Minibinder variants against the Gnk2-homologous domain of CRK14

The binder covers a face made of β-strands, together with the neighbouring loops and the C-terminal tail, on a Gnk2-homologous domain of Arabidopsis thaliana cysteine-rich receptor-like protein kinase 14 (CRK14). This surface mixes aromatic and aliphatic side chains with polar and charged ones.

Target sequence: AEPHFYIHNVDDITSNLTEFDQVWEELARRMIASTTSPSSKRKYYAADVAALTAFQIIYALMQCTPDLSLEDCHICLRQSVGDYETCCNGKQGGIVYRASCVFRWELFPF

Starting minibinder, 91 residues: QVILLASGAPFAALFTPESVDDMLGNLREILEVIGSPKDEAELAERGRQFLRDEAFLLASSYPGFDRNDPEHQRVLDEIADALFRRWEAAQ

Predicted complex (target, then binder):
Amino acid sequence: AEPHFYIHNVDDITSNLTEFDQVWEELARRMIASTTSPSSKRKYYAADVAALTAFQIIYALMQCTPDLSLEDCHICLRQSVGDYETCCNGKQGGIVYRASCVFRWELFPF
Amino acid sequence: QVILLASGAPFAALFTPESVDDMLGNLREILEVIGSPKDEAELAERGRQFLRDEAFLLASSYPGFDRNDPEHQRVLDEIADALFRRWEAAQ
């Protein structure tokens, strides 16, 4: 399904895109696991950060609406990560809204 | 039941005691991770904005929600303000 809505930062990643992609992918992967952990009583949130350089930190949030099953939340967030490739590839941040989940990341606290 | 009533908009029914408790229960921890607030005033301002975004997310899951409808916008503002006051009181 298509996302409801997305916004991206107008600025492009200006350095070491390979390192950025590696850090970003690891962060997204672990956040999906954290958001959909079957042991968590929190339905369904994860907030996390990852150091990109000595001077830059990626700040990220994933959420699903509480009415989703664990599996549907996982699917929604996986789709949202994929939407980033279409929406926000090469940008310094973005938000992907879907009907039942959101994925946001920025290079600044939000 | 939680009294987060904003009449005139059916998506308000999504703001149940359970959904509200889920939104508010972890908010400080989330803000400390991604918001990096300098003090309690900044924490509160980020919380206010976060709860506006949360209300929008939940409302947007409701069929018939129209983000461009002024009445839906007004109702969301009322819900977000009520969520913030409840959260602030619990701190």

At the start, binder helix 2 runs from target R42 across Y45 and A47 to F110 in the tail. Helix 3 meets target P109, L61, Q63 and the region from Y97 to V102. All structures and mutation effects here are computed predictions, not measurements. Each round mutates the binder and is compared with the baseline, the highest-ranked design up to that point. Mutations carry forward only when they make a new baseline.

Round 1. G35L ranks far lower than the starting design. Binder G35 lies in the loop after helix 2, just grazing target P109 and F110, and with leucine there the binder has no reliable placement. The turn may need the backbone freedom of glycine, or there may be too little room beside the target's tail.

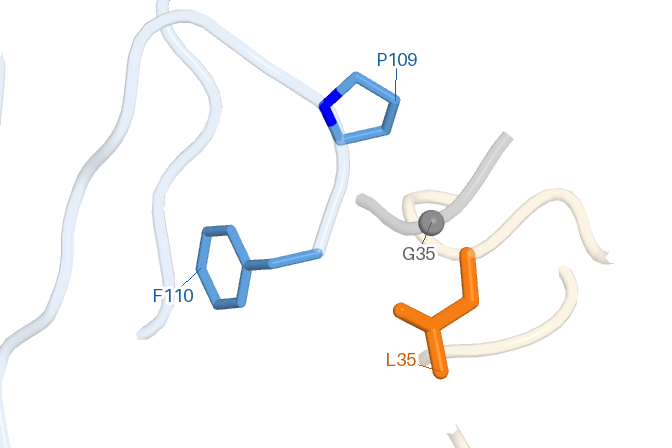
G35L beside target P109 and F110, with the old side chain gray, the new one orange and target residues blue, as in all close-ups. Each close-up shows one of several predicted models, with close polar atoms joined by dashes; a bond that most other predictions lack is treated as absent in the text.

Round 2. F50Y also ranks far lower. Binder F50, on helix 3, rests against target L61, whereas the tyrosine variant yields no dependable model of the complex. The only addition is a hydroxyl, which suggests that this nonpolar contact has little tolerance for a polar group or extra length.

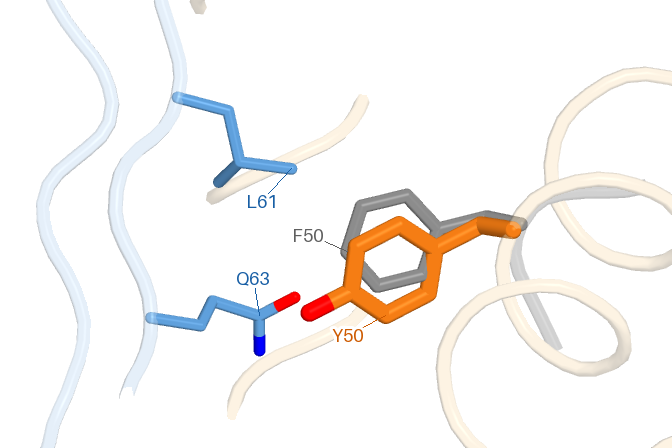
F50Y with target L61 and Q63.

Round 3. Together, R46Y and L57F leave the rank about unchanged. On helix 3, binder R46 touches target P109 and hydrogen-bonds to its backbone, and tyrosine does the same with F110 instead. Binder F57 keeps the leucine's contacts with target Q63, C101 and V102 and adds C64, T65 and S100. The binder shifts, however, and its I34 trades target A47 and L61 for Y59 and P109, so gains and losses may cancel.

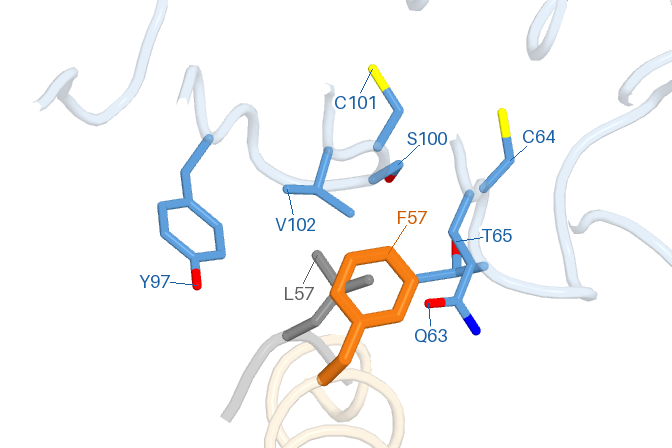
L57F among target Q63, C64, T65, Y97 and S100 to V102.

Round 4. The pair F50Y and L57S ranks far below the baseline. No trustworthy arrangement replaces the packing of binder F50 on target L61 and of binder L57 on target Q63, C101 and V102. Serine offers much less nonpolar surface than leucine, but F50Y causes a large drop alone, so the effect of L57S is unknown.

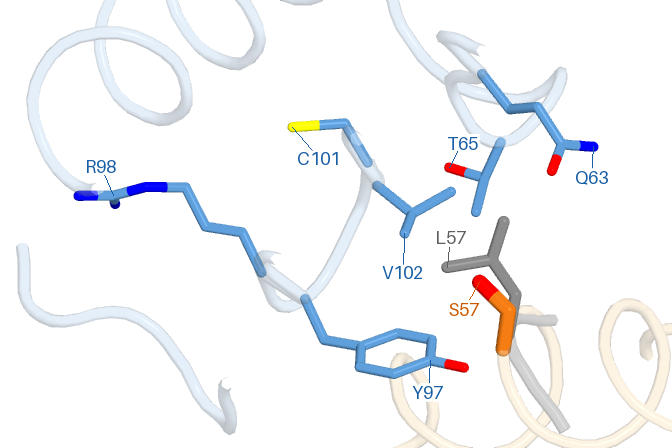
L57S laid onto the earlier design's pose, near target Q63, T65, C101 and V102.

Round 5. M23R ranks level with the baseline. Binder M23, on helix 2, has no consistent partner, and arginine only brushes target Q63 and C64. Binder S61 also gains a contact with target A99, but these additions seem too marginal to matter.

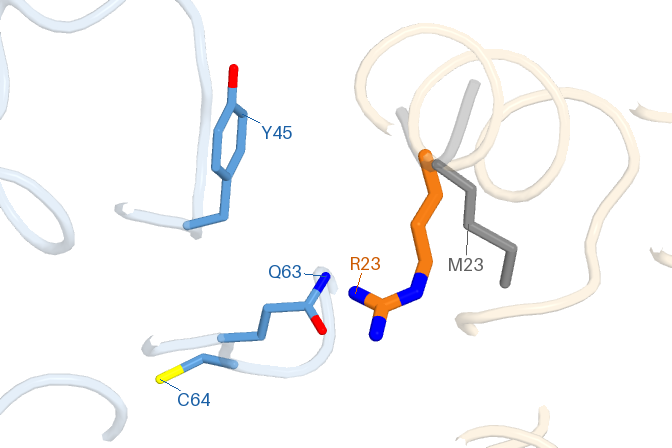
M23R with target Y45, Q63 and C64.

Round 6. With S60M, the rank stays about the same. Binder S60, on helix 3, sits at the fringe of target H4 and A99, while the longer methionine lies against F5. Binder R46 loses its hydrogen bond to the backbone of target P109, which may offset the new packing.

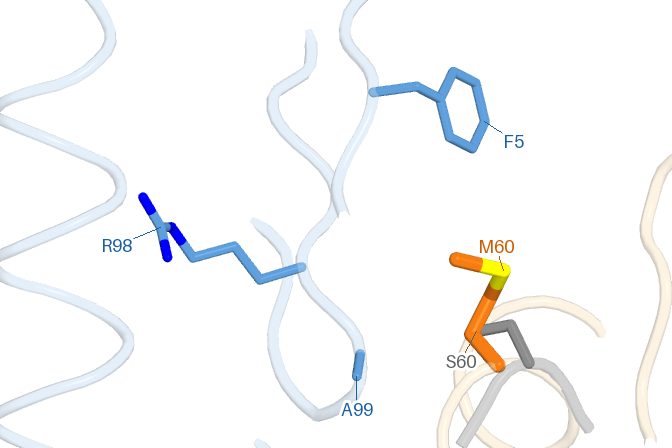
S60M near target F5, R98 and A99.

Round 7. D53W sends the design much lower in rank. Binder D53, on helix 3, makes only light contact with target R104, and the tryptophan variant cannot be placed with confidence. A bulky indole may not fit here, and the target's arginine may also favor a negative neighbour.

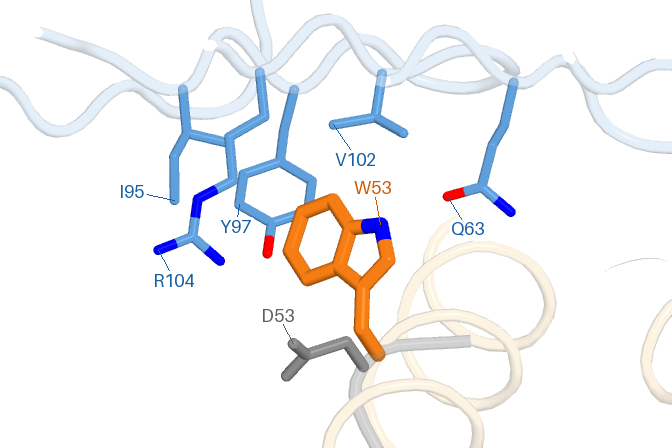
D53W overlaid on the earlier design's pose, with target Q63, I95, Y97, V102 and R104.

Round 8. F56M ranks higher and becomes the baseline. Binder F56, on helix 3, leans on target Y97, but methionine makes no lasting contact. The binder shifts: the backbone of its D22 hydrogen-bonds to target R42, its E29 meets target Y45, and its I30 moves from target Y45 to F110. Binder I34 leaves target A47 and L61. The gain plausibly comes from this reseating of helix 2.

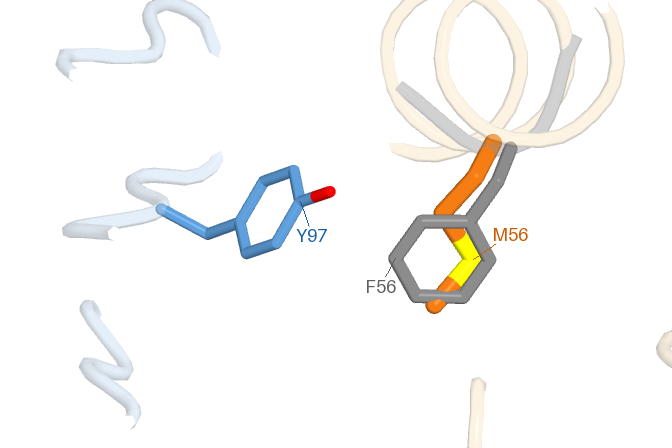
F56M next to target Y97.

Round 9. R46F ranks far lower than the new baseline. Binder R46 now lies against target P109 and F110 and hydrogen-bonds to the F110 backbone. With phenylalanine, the predicted complex becomes unreliable. Arginine and the tyrosine of round 3 can both donate a side-chain hydrogen bond and phenylalanine cannot, a likely explanation, although tyrosine is tested only alongside L57F on an earlier baseline.

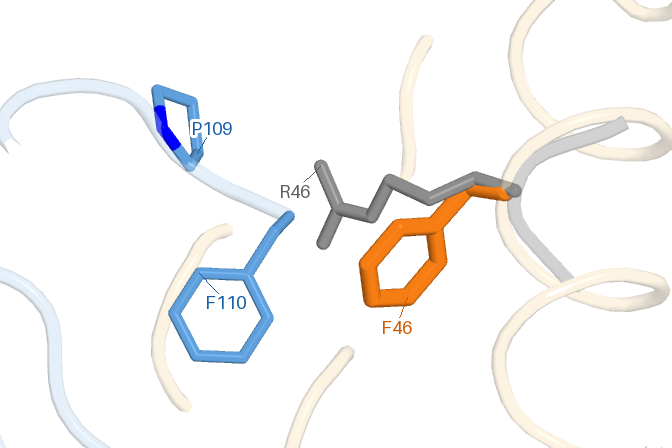
R46F superposed on the earlier design's pose, beside target P109 and F110.

Round 10. Combining N26W with E54F lowers the rank. Binder N26, on helix 2, hydrogen-bonds with target R42 and Y45, whereas tryptophan simply packs against them and K41. On helix 3, F54 likewise replaces the hydrogen bond from E54 to target Q63 with packing. The binder shifts and loses the contacts gained in round 8. Aromatic bulk seems a poor substitute for these polar links, but the blame cannot be divided between the mutations.

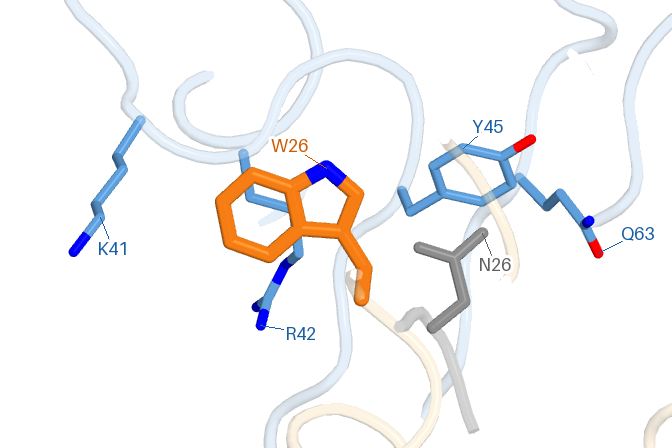
N26W with target K41, R42 and Y45.

Round 11. S19I ranks much lower. Binder S19, early in helix 2, has no stable contact, while isoleucine presses against target P66. Binder I30 returns from target F110 to Y45, and binder D22 and E29 lose their respective links to target R42 and Y45. In this background, the new contact may pull helix 2 back toward its earlier seat.

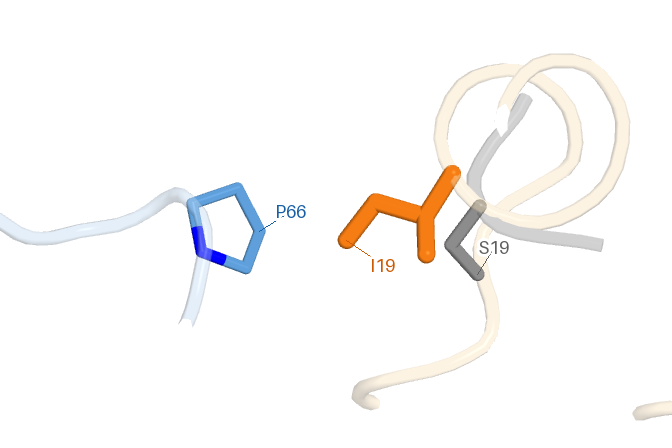
S19I beside target P66.

Round 12. F84M makes no real difference to the rank. This binder position is on helix 4, and neither side chain steadily reaches the target, consistent with a tolerated hydrophobic swap away from the interface.

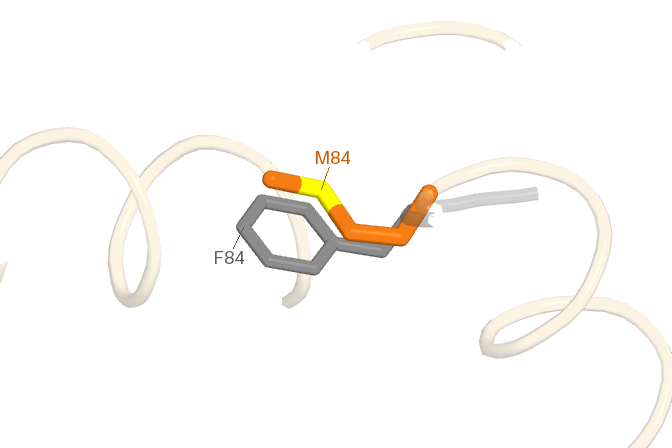
F84M, with no target residue close enough to draw.

Round 13. D22A falls far lower in the ranking. Binder D22, on helix 2, hydrogen-bonds through its backbone to target R42, but alanine merely skims target P66. Binder N26 loses its bond to R42 as well, and binder E29 and I30 leave target Y45 and F110 respectively. Alanine has the same backbone groups, so the aspartate probably helps indirectly, perhaps by attracting the arginine.

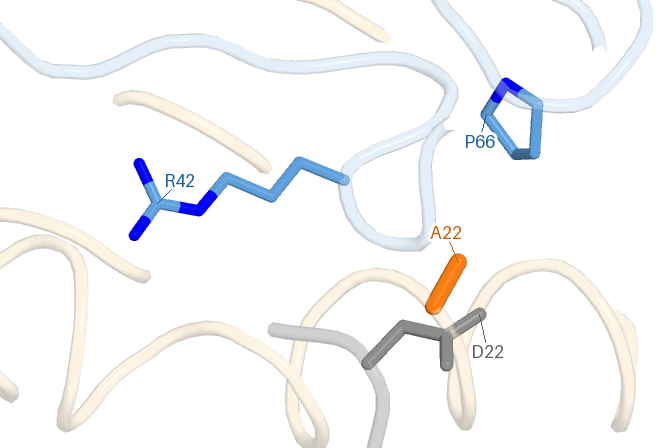
D22A with target R42 and P66.

Round 14. The V33Q variant ranks far lower. Binder V33, on helix 2, sits against target A47 and D48, and with glutamine no convincing placement emerges. The helix probably approaches the strand too closely here for a longer, polar side chain.

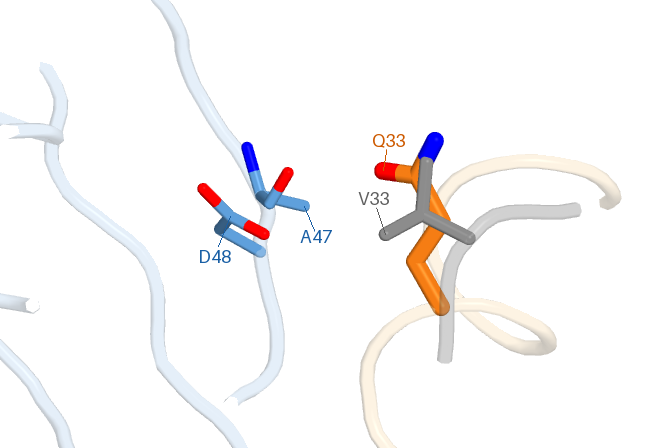
V33Q laid onto the earlier design's pose, with target A47 and D48.

Round 15. I34L roughly ties with the baseline. At the end of helix 2, binder I34 contacts target Y59, P109 and F110. Leucine keeps Y59 and F110 and exchanges P109 for A47, which binder I30 gives up. Either aliphatic shape appears to suit this hydrophobic patch.

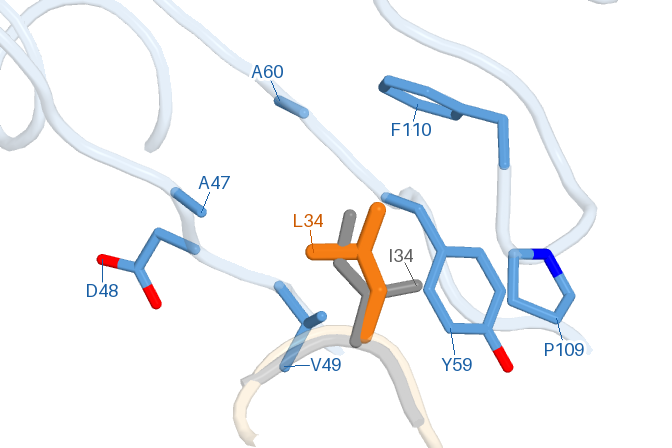
I34L among target residues including A47, Y59, P109 and F110.

Round 16. I30H ranks higher and joins F56M in the baseline. Binder I30, on helix 2, makes nonpolar contacts with target A47 and F110. Histidine stays against F110 and also hydrogen-bonds to its backbone and to target Y45, while binder I34 moves from target F110 to A47. The imidazole ring can both donate and accept hydrogen bonds, and bridging the target's strand and tail likely explains the gain.

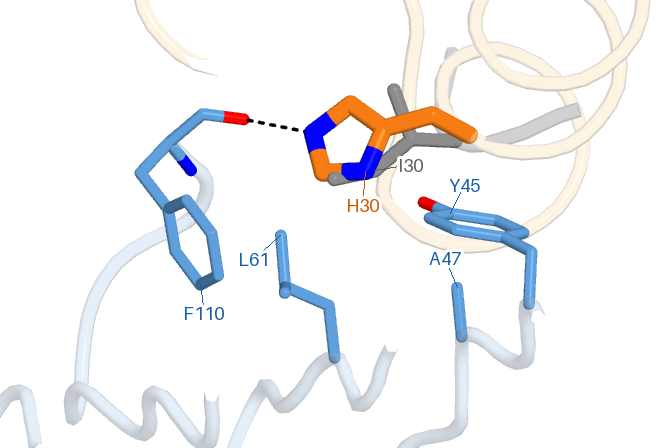
I30H with target Y45, A47, L61 and F110.

Round 17. Made together, S19I and M56F rank higher, and both carry forward. Neither old residue has a steady partner. Now binder I19 lightly touches target P66, and the restored F56 packs against target F5 and Y97. Binder E54 and L57 add packing on target Q63 and S100 respectively, while binder S60 loses a hydrogen bond to the target A99 backbone. Neither mutation can be credited alone. The contrast with rounds 8 and 11 suggests that context matters, perhaps because H30 now holds helix 2 in place.

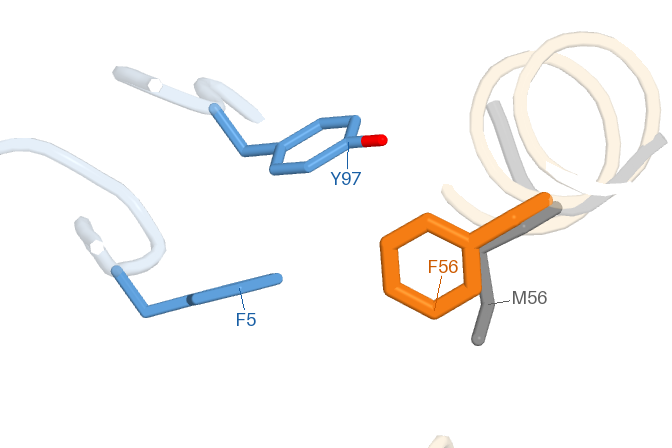
M56F beside target F5 and Y97.

Round 18. After E29D, the design ranks much as before. Binder E29, on helix 2, lies along target R42 and Y45, whereas the shorter aspartate forms a salt bridge with R42. The backbone hydrogen bond to that arginine passes from binder D22 to G25, and binder H30 adds packing on target Y45. The arrangements appear about equivalent, and E29 stays.

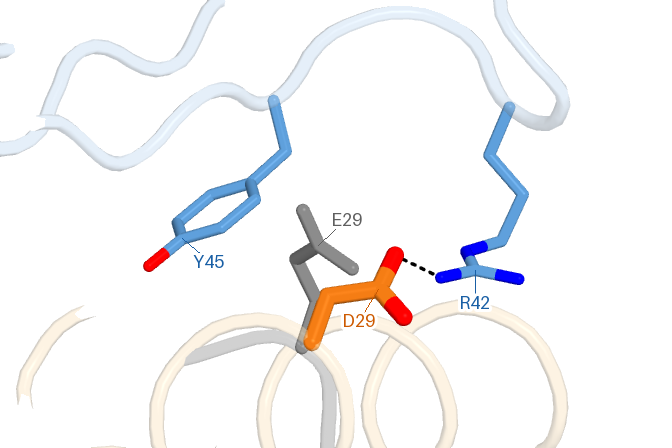
E29D with target R42 and Y45.

Round 19. I19K ranks lower than the baseline. Both binder side chains only graze target P66, and binder D22 gains a salt bridge with target R42. The contacts do not explain the drop.

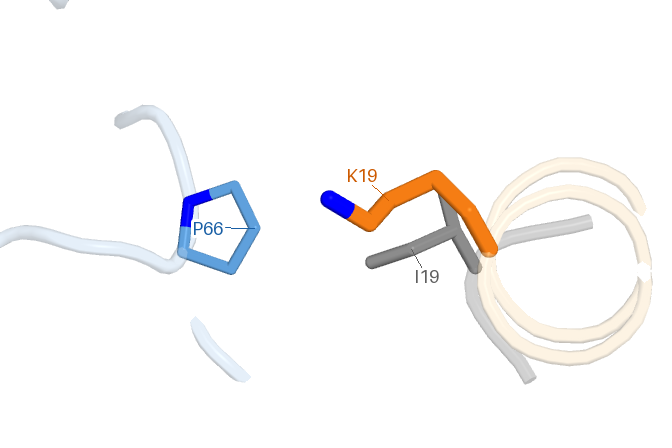
I19K near target P66.

The best design overall comes from round 17. It ranks far higher than the start, and its interface is predicted with confidence. Because position 56 returns to phenylalanine, it differs from the start only by S19I and I30H.

Final sequence: QVILLASGAPFAALFTPEIVDDMLGNLREHLEVIGSPKDEAELAERGRQFLRDEAFLLASSYPGFDRNDPEHQRVLDEIADALFRRWEAAQ

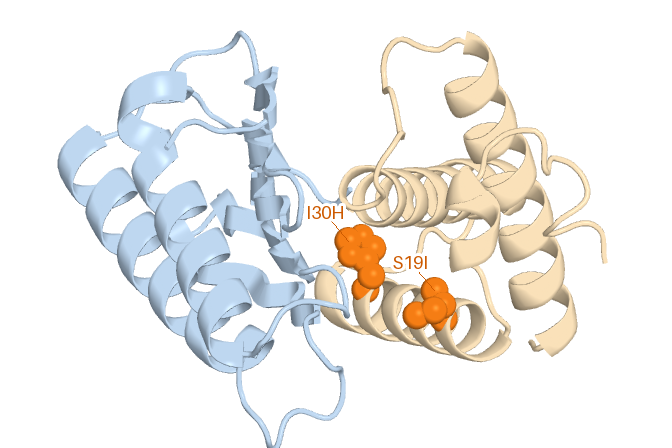
The whole final complex, with the target pale blue, the binder pale orange and side chains that differ from the start as orange spheres.

Along binder helix 2, the predictions favor polar residues toward target R42 and Y45: aspartate at 22, probably a hydrogen-bonding residue at 26, and either acid at 29. They prefer histidine at 30, linking target Y45 to the F110 backbone. Over target A47 and Y59, they favor aliphatic side chains, with valine at 33 and isoleucine or leucine at 34, followed by glycine at 35.

On helix 3, the predictions favor a hydrogen-bond donor at 46 for the target's tail and phenylalanine at 50. The best design also has glutamate at 54 for target Q63 and a hydrophobic residue at 57 against target C101 and V102, though neither position is tested alone. The preferred residues at 19 and 56 depend on context, with isoleucine and phenylalanine favored together once H30 is present.

The changes to avoid, according to the predictions, are alanine at 22, glutamine at 33, leucine at 35, phenylalanine at 46, tyrosine at 50, tryptophan at 53, lysine at 19, and paired aromatics at 26 and 54. Larger side chains alone do little for predicted binding on this surface, which seems to call for compact nonpolar packing along with hydrogen bonds to target R42, Y45 and the tail.